Nanobody variants against an actinomycete LuxR-type domain

The target was an HTH luxR-type domain-containing protein from Actinomycetes, and the sequence used may be a single domain of it. The binder was a 121-residue nanobody. The structures and outcomes described here were computed with a structural model, so they are plausible predictions that no measurement has checked.

Target sequence: MTTAPDALGHSPHTDEPPVARVYQKPALSAREIEVLRHWLRGDSKLAVAADLHIALGTVNTHLTRIREKYALVGRDASTKTTLLVRALQDGIITIAEL

Starting nanobody: QVQLVESGGGLVQAGGSLRLSCAASGYTVSDGNVGWFRQAPGKEREGVAAMNVRIDRMLYADSVKGRFTISRDKGKNTVYLQMDSLKPEDTATYYCAANLDPVGGGPYDQWGQGTQVTVSS

Computed backbone of the complex, before any changes:
């Protein structure tokens, strides 16, 4: 909707409901989203590697890149907990899938 | 009251260089996350480069790695984006942004007005 910085310029005079915050989304590849979804659903990294037919080191590389892409847009994702929050915020995964 | 003011945009030929500046007031650029975003007409705004205090390093979009460099000058309370080897696809309005709550992971909440960068082929 609007120019940046829409959500933060809300007029202090108005009593209307606050505009919902719009998160800047990281530019995740389809492969990164697939790795992220498997990781967050409680699979071990070894299980993720087996399911996706990739090396464990490759799973770790994808997760590092995902966290860096979140950090680029100012959204900490350094722990599994914060990463899960980011994925929920972005609709990458839903609570029903957990 | 935080203000971020970008400058240094303009028209440049492909392969050229520009340096953008973001002068901050009411906010110390070393105290939180500061970054550059860009938006071309009809496209979503995307992150370009950031200094992230939690990671304590510089971060870049894949499309600009090796060509762009973010830096800061604490004495001038200013953040820079050095843009080298510019391509027509770098054409966009560039915004400086700050996140006043870097620990909470919320959206960038302080923004400049933007400076236009146009790269002609």
């Amino acid at each position: 909707m609007t120019t940046a910085p829409d959500a933060l310029g809300h007029s202090p005079h108005t009593d209307e409901p606050p505009v919902a915050r719009v998160y800047q989304k990281p530019a995740l590849s389809a492969r990164e989203i697939e790795v992220l979804r498997h990781w967050l659903r409680g699979d071990s990294k070894l299980a993720v590697a087996a399911d996706l037919h990739i090396a464990l080191g490759t799973v770790n590389t994808h997760l590092t890149r995902i966290r860096e892409k979140y950090a680029l847009v100012g959204r900490d994702a350094s722990t599994k907990t914060t990463l899960l929050v980011r994925a929920l915020q972005d609709g990458i995964i839903t609570i029903a899938e957990l | 009251q935080v203000q971020l003011v970008e400058s240094g945009g303009g028209l440049v030929q492909a392969g050229g260089s520009l340096r953008l500046s973001c002068a901050a007031s009411g906010y110390t650029v070393s105290d939180g996350n500061v970054g550059w975003f860009r938006q071309a007409p009809g496209k979503e705004r995307e992150g370009v480069a950031a200094m992230n205090v939690r990671i304590d390093r510089m971060l870049y979009a894949d499309s600009v790695k090796g060509r762009f460099t973010i830096s800061r000058d604490k004495g001038k309370n200013t953040v820079y984006l050095q843009m080298d080897s510019l391509k027509p696809e770098d054409t966009a309005t560039y915004y400086c942004a700050a996140n006043l709550d870097p620990v909470g992971g919320g959206p960038y909440d302080q923004w400049g007005q933007g400076t236009q960068v146009t790269v002609s082929s």

Residues were numbered sequentially along each chain, without an antibody numbering scheme. The site comprised target helix residues R65, E68, K69, A71, L72, V73 and R86, and loop residues Y23, Q24, G74, R75, D76 and S78. Each variant was made from the best design so far, called the parent, and compared with it.

The first replacement was P107->G in the nanobody's CDR3, where proline rested against target R21 and Y23. The predicted effect was positive, and this variant became the parent. Glycine only grazed target V73, G74 and R75, so added contact did not explain the gain. Removing the rigid ring may have let the loop settle more comfortably.

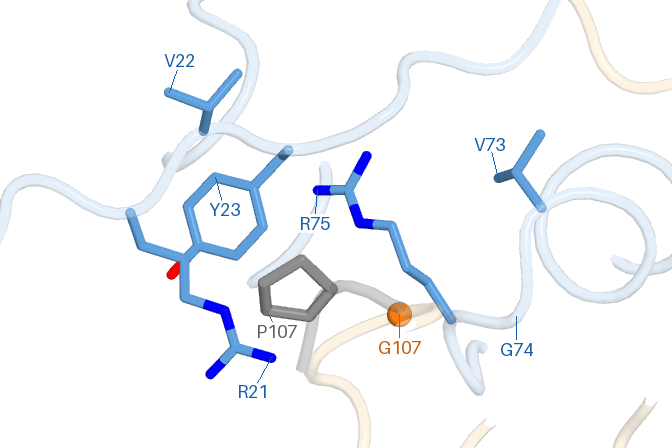
P107->G with target R21, Y23, V73, G74 and R75, the old side chain in gray, the new in orange and the target's residues in blue. Here and below, any dashes link polar atoms that lie close in one sampled model; the text goes by what most predictions agree on, which may be fewer bonds.

G105->Y put an aromatic ring on a CDR3 glycine that lay at the edge of target R75, D76 and R86. The predicted effect was neutral, and the parent was kept. Tyrosine brushed target Y23, R75, R86 and Q89 without packing firmly on any of them.

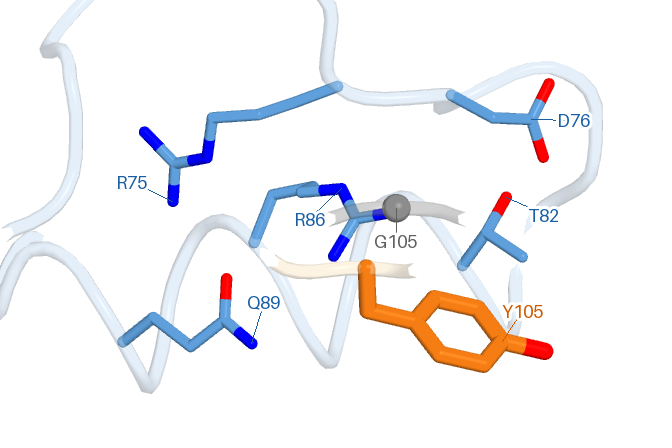
G105->Y beside target R75, D76, R86 and Q89.

G107->S added a small polar side chain where CDR3 skimmed target V73, G74 and R75. This variant was expected to be a weaker binder and was dropped. Serine made only faint contact with target Y23, G74 and R75. Like proline, it restricts the backbone more than glycine does, perhaps to the loop's cost.

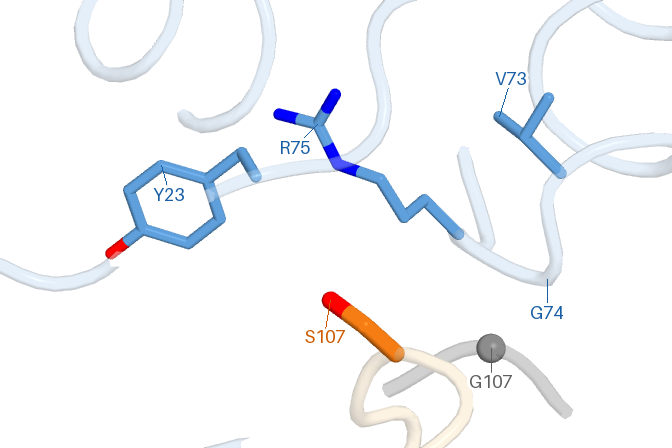
G107->S near target Y23, V73, G74 and R75.

In CDR2, A50->P replaced an alanine whose methyl group sat against target L72. The predicted effect was strongly negative, and the replacement was discarded. The model could not place the nanobody with confidence. Proline lacks a backbone NH and may have distorted the strand facing L72.

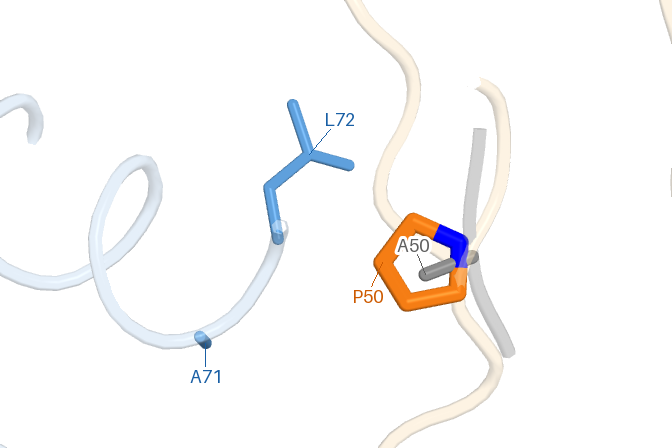
A50->P next to target A71 and L72.

A50->I offered target L72 a larger, branched hydrophobic partner in place of the same methyl group. A much weaker binder was expected, so alanine stayed. Again no reliable pose emerged, suggesting that this spot had room for little more than alanine.

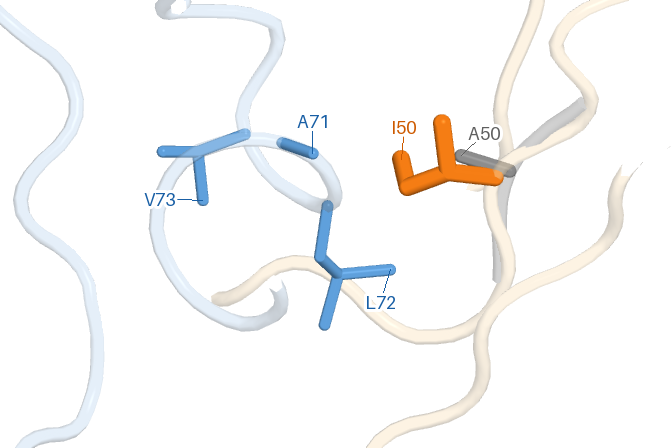
A50->I, overlaid on the parent's pose, with target A71, L72 and V73.

R57->H changed the CDR2 arginine that formed a salt bridge with target E68. Its predicted effect was strongly negative, and arginine was retained. Histidine held no lasting contact with the target. Being shorter and mostly uncharged at neutral pH, it probably could not supply the reach and charge that suited the glutamate.

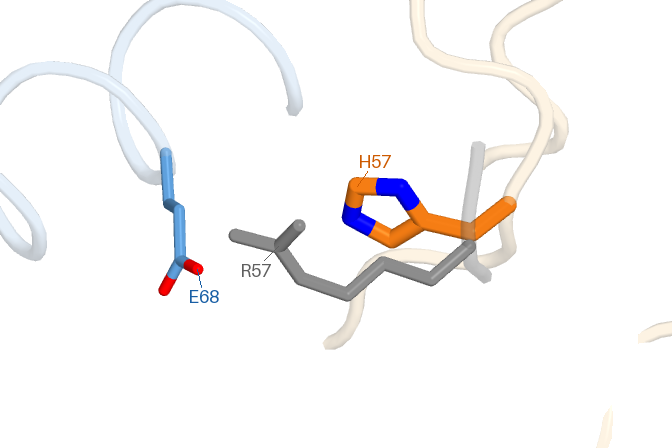
R57->H and target E68.

G105->Y + G107->H altered two CDR3 glycines, the first lightly touching target R75, D76 and R86, the second V73, G74 and R75. The pair was expected to bind far more weakly and was rejected. Its placement on the target was uncertain. Since G105->Y alone had been neutral in this parent, the likely cause was histidine at 107, by itself or crowded by the tyrosine.

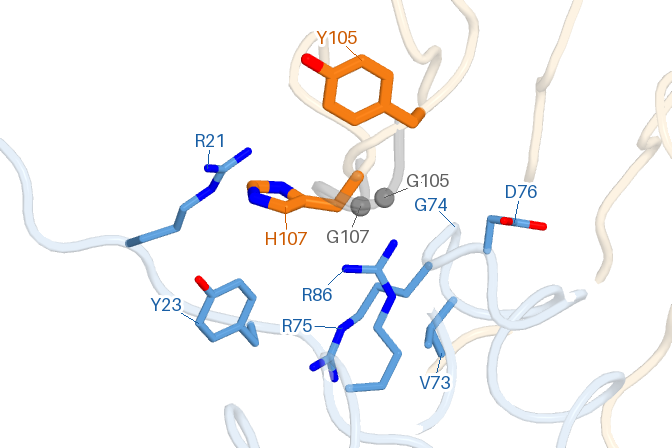
G105->Y + G107->H among target Y23, V73, G74, R75, D76 and R86.

R54->K + G106->N spanned two loops. In CDR2, R54 had formed a salt bridge with target D76 at the start but only grazed it in this parent, while G106 in CDR3 brushed target R21, Y23 and R75. The variant was expected to be a stronger binder and became the parent. K54 packed against D76 and formed a salt bridge with it, and N106 rested on Y23 and hydrogen-bonded to target Q89. Either set of contacts could have helped, and neither replacement was tested alone.

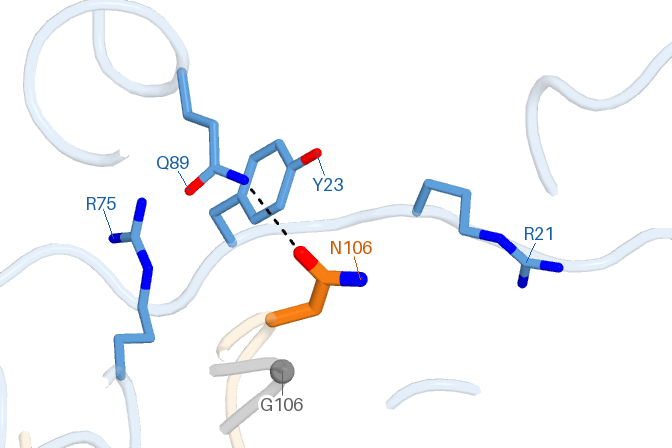
G106->N with target R21, Y23, R75 and Q89.

G105->Y was then made in the new parent, where the glycine's backbone hydrogen-bonded to target R86. Predicted binding was essentially unchanged, and glycine remained. Tyrosine preserved that bond, which needs no particular side chain, and added packing on target D76 to no evident benefit.

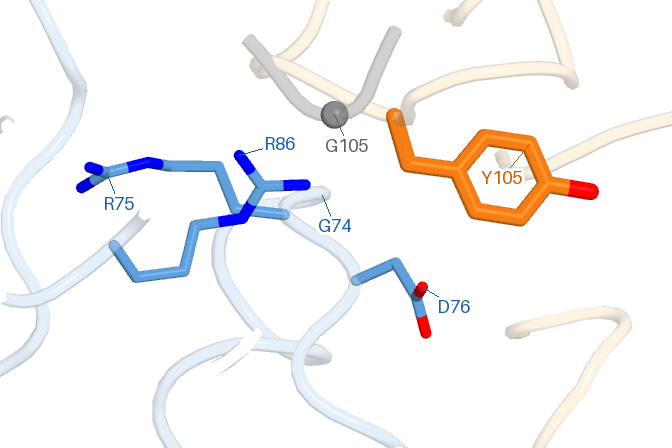
G105->Y alongside target G74, R75, D76 and R86.

L59->R + G107->T replaced a CDR2 leucine lying across target E68, A71 and L72, along with the glycine bordering target V73, G74 and R75. The predicted effect was strongly negative, and neither was kept. No dependable pose was found. A charge over the nonpolar A71 and L72 could have been responsible, as could a branched residue at 107, but the two were not separated.

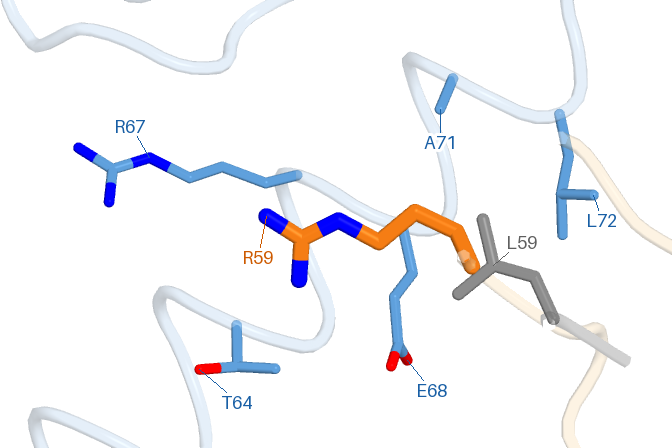
L59->R facing target E68, A71 and L72.

K54->N removed the CDR2 charge that paired with and packed against target D76. The variant was expected to bind about as well as the parent, which was retained. Asparagine made no persistent target contact, but the nanobody's G105 gained a backbone-to-backbone hydrogen bond with D76. Either that bond compensated, or the salt bridge had contributed little.

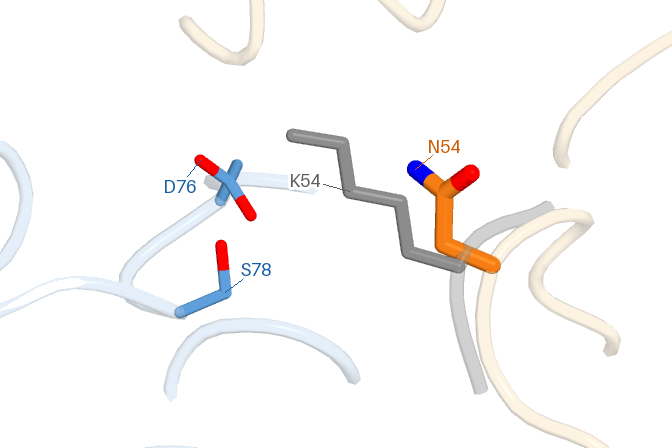
K54->N near target D76 and S78.

G105->Q + G107->P changed the glycine bonded through its backbone to target R86 and the one skirting target V73, G74 and R75. This combination was expected to be a much weaker binder and was set aside. The nanobody shifted, with Q105 hydrogen-bonding to target D76 and P107 just reaching G74. Its K54 lost the salt bridge to D76, and its N106 lost the packing on Y23. Renewed stiffness at 107 would fit the first variant, although glutamine may have contributed.

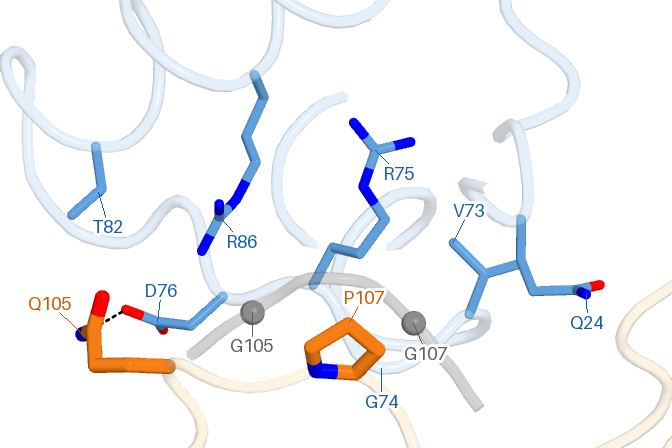
G105->Q + G107->P with target V73, G74, R75, D76 and R86.

L59->F swapped the CDR2 leucine covering target E68, A71 and L72 for an aromatic residue. The effect was predicted to be strongly negative, so leucine stayed. Phenylalanine packed on E68 and A71 but not L72, and the pose moved. Nanobody N52, K65 and P102 gained polar contacts with target D76, E68 and R86, respectively. However, framework F37 came away from target Q24 and V73, and K54 stopped packing on D76. The ring probably fitted poorly against the helix, and the new bonds did not make up for it.

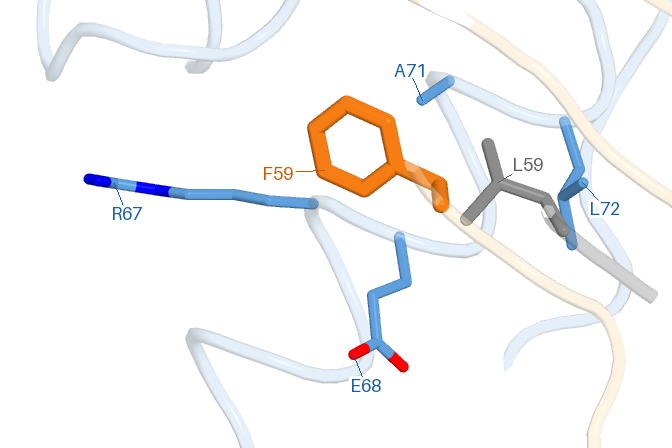
L59->F against target E68, A71 and L72.

Y108->W enlarged the CDR3 tyrosine that lay on target V73 and G74. A far weaker binder was predicted, and the variant was dropped. The model did not settle on a trustworthy pose. The wider indole may not have fitted where the tyrosine ring did.

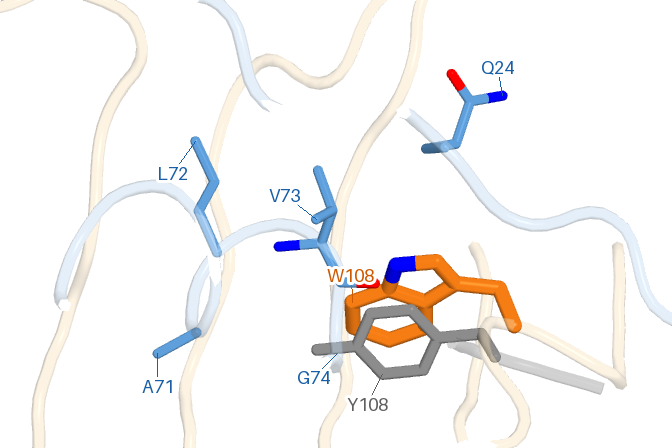
Y108->W beside target Q24, L72, V73 and G74.

Y108->S took the ring away from target V73 and G74 while retaining a hydroxyl. The predicted effect was strongly negative here too, and tyrosine was kept. The pose was again unreliable, probably because serine was too small to cover that surface. Together, the two replacements pointed to a narrow tolerance for size and shape.

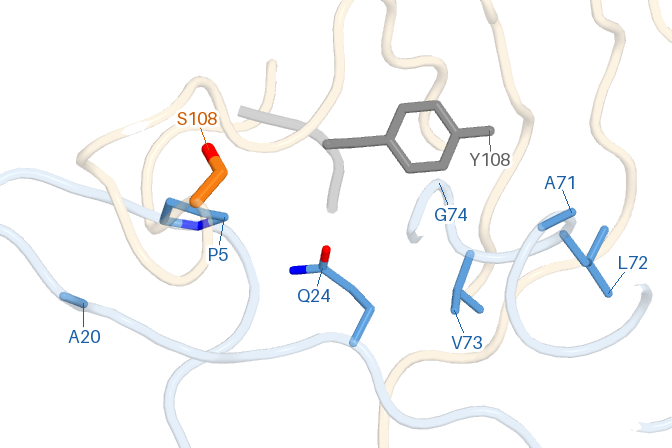
Y108->S, overlaid on the parent's pose, with target Q24, L72, V73 and G74.

N99->Q lengthened a CDR3 amide that hydrogen-bonded to the backbone of target G74. The predicted effect was positive, and the variant became the parent. Glutamine kept the bond and also packed against G74. Because glycine leaves its backbone exposed, the extra methylene plausibly allowed a closer fit with the same polar chemistry.

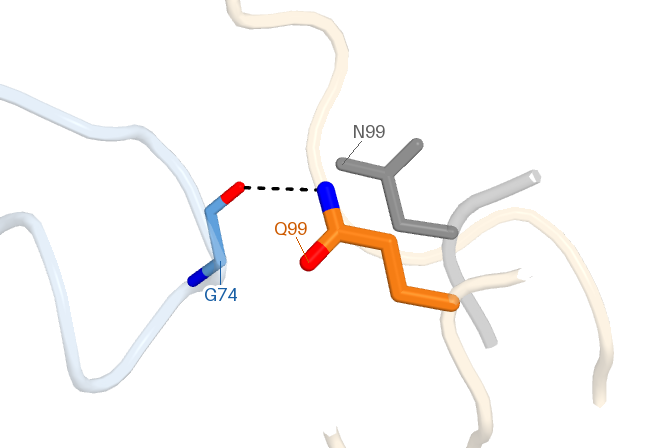
N99->Q and target G74.

G105->Y was tried on this parent, where the glycine made only slight contact with target R75 and R86. No real change in binding was expected, and the replacement was not adopted. Tyrosine packed on R86 while nanobody F37 lost its packing on target Q24, so the two changes may have cancelled.

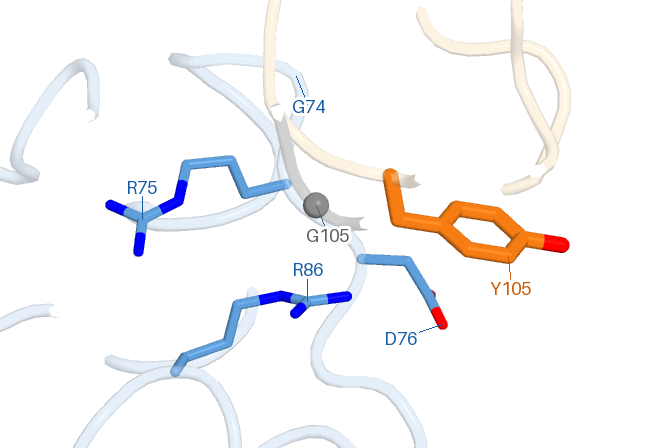
G105->Y near target G74, R75, D76 and R86.

D109->N removed a negative charge from a CDR3 residue with no stable target contact. The predicted effect was neutral, and the parent stood. Asparagine also stayed clear of the target, which probably explained the indifference.

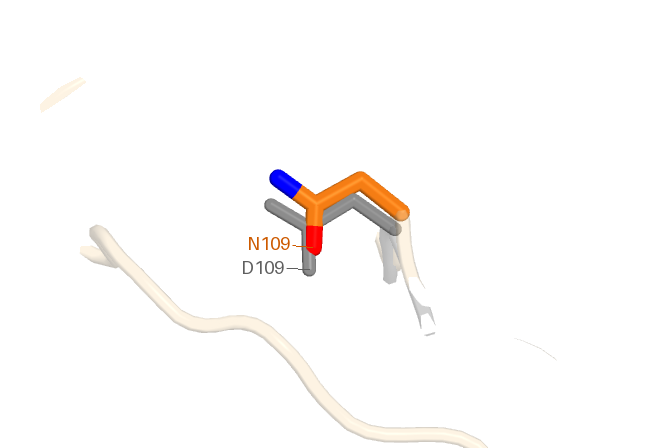
D109->N, with no target residue near enough to be drawn.

The best design overall carried R54->K + N99->Q + G106->N + P107->G. It was expected to be a much stronger binder than the starting nanobody, although its modelled interface was only moderately confident.

Final nanobody: QVQLVESGGGLVQAGGSLRLSCAASGYTVSDGNVGWFRQAPGKEREGVAAMNVKIDRMLYADSVKGRFTISRDKGKNTVYLQMDSLKPEDTATYYCAAQLDPVGGNGYDQWGQGTQVTVSS

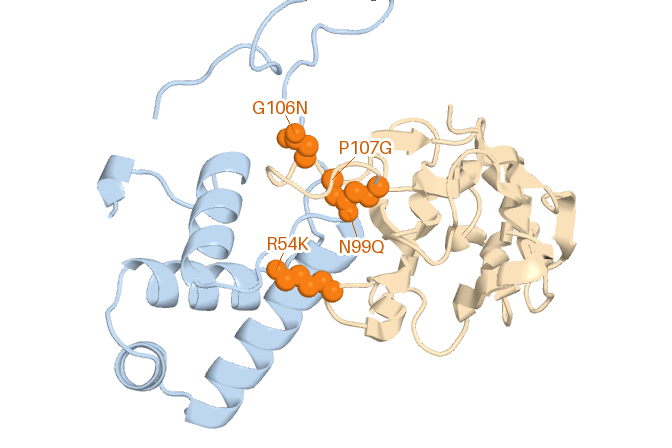
The final complex, with the target in pale blue, the nanobody in pale orange and side chains that differ from the start as orange spheres.

The predictions favored a close fit over target A71, L72, V73 and G74. On the nanobody, that meant a small alanine at 50, an aliphatic leucine at 59, tyrosine at 108 and glutamine at 99 reaching the G74 backbone. Framework F37, never varied, packed on target Q24 and V73.

Around that patch, the predictions favored a long, positive side chain at nanobody position 57 for target E68. Framework D62 paired with target R65 and K69, while nanobody K65 stayed near the like-charged R65, and neither was varied. Lysine at 54 paired with target D76 but appeared replaceable. N106 arrived with it, though its packing and hydrogen bond were not among the final design's main contacts. In CDR3, glycine was preferred at 107, while tyrosine at 105 and asparagine at 109 made little difference.

The changes the model disfavored were proline or extra bulk at 50, loss of the arginine at 57, an aromatic ring at 59, a much larger or smaller residue at 108, and the side chains tried at 107.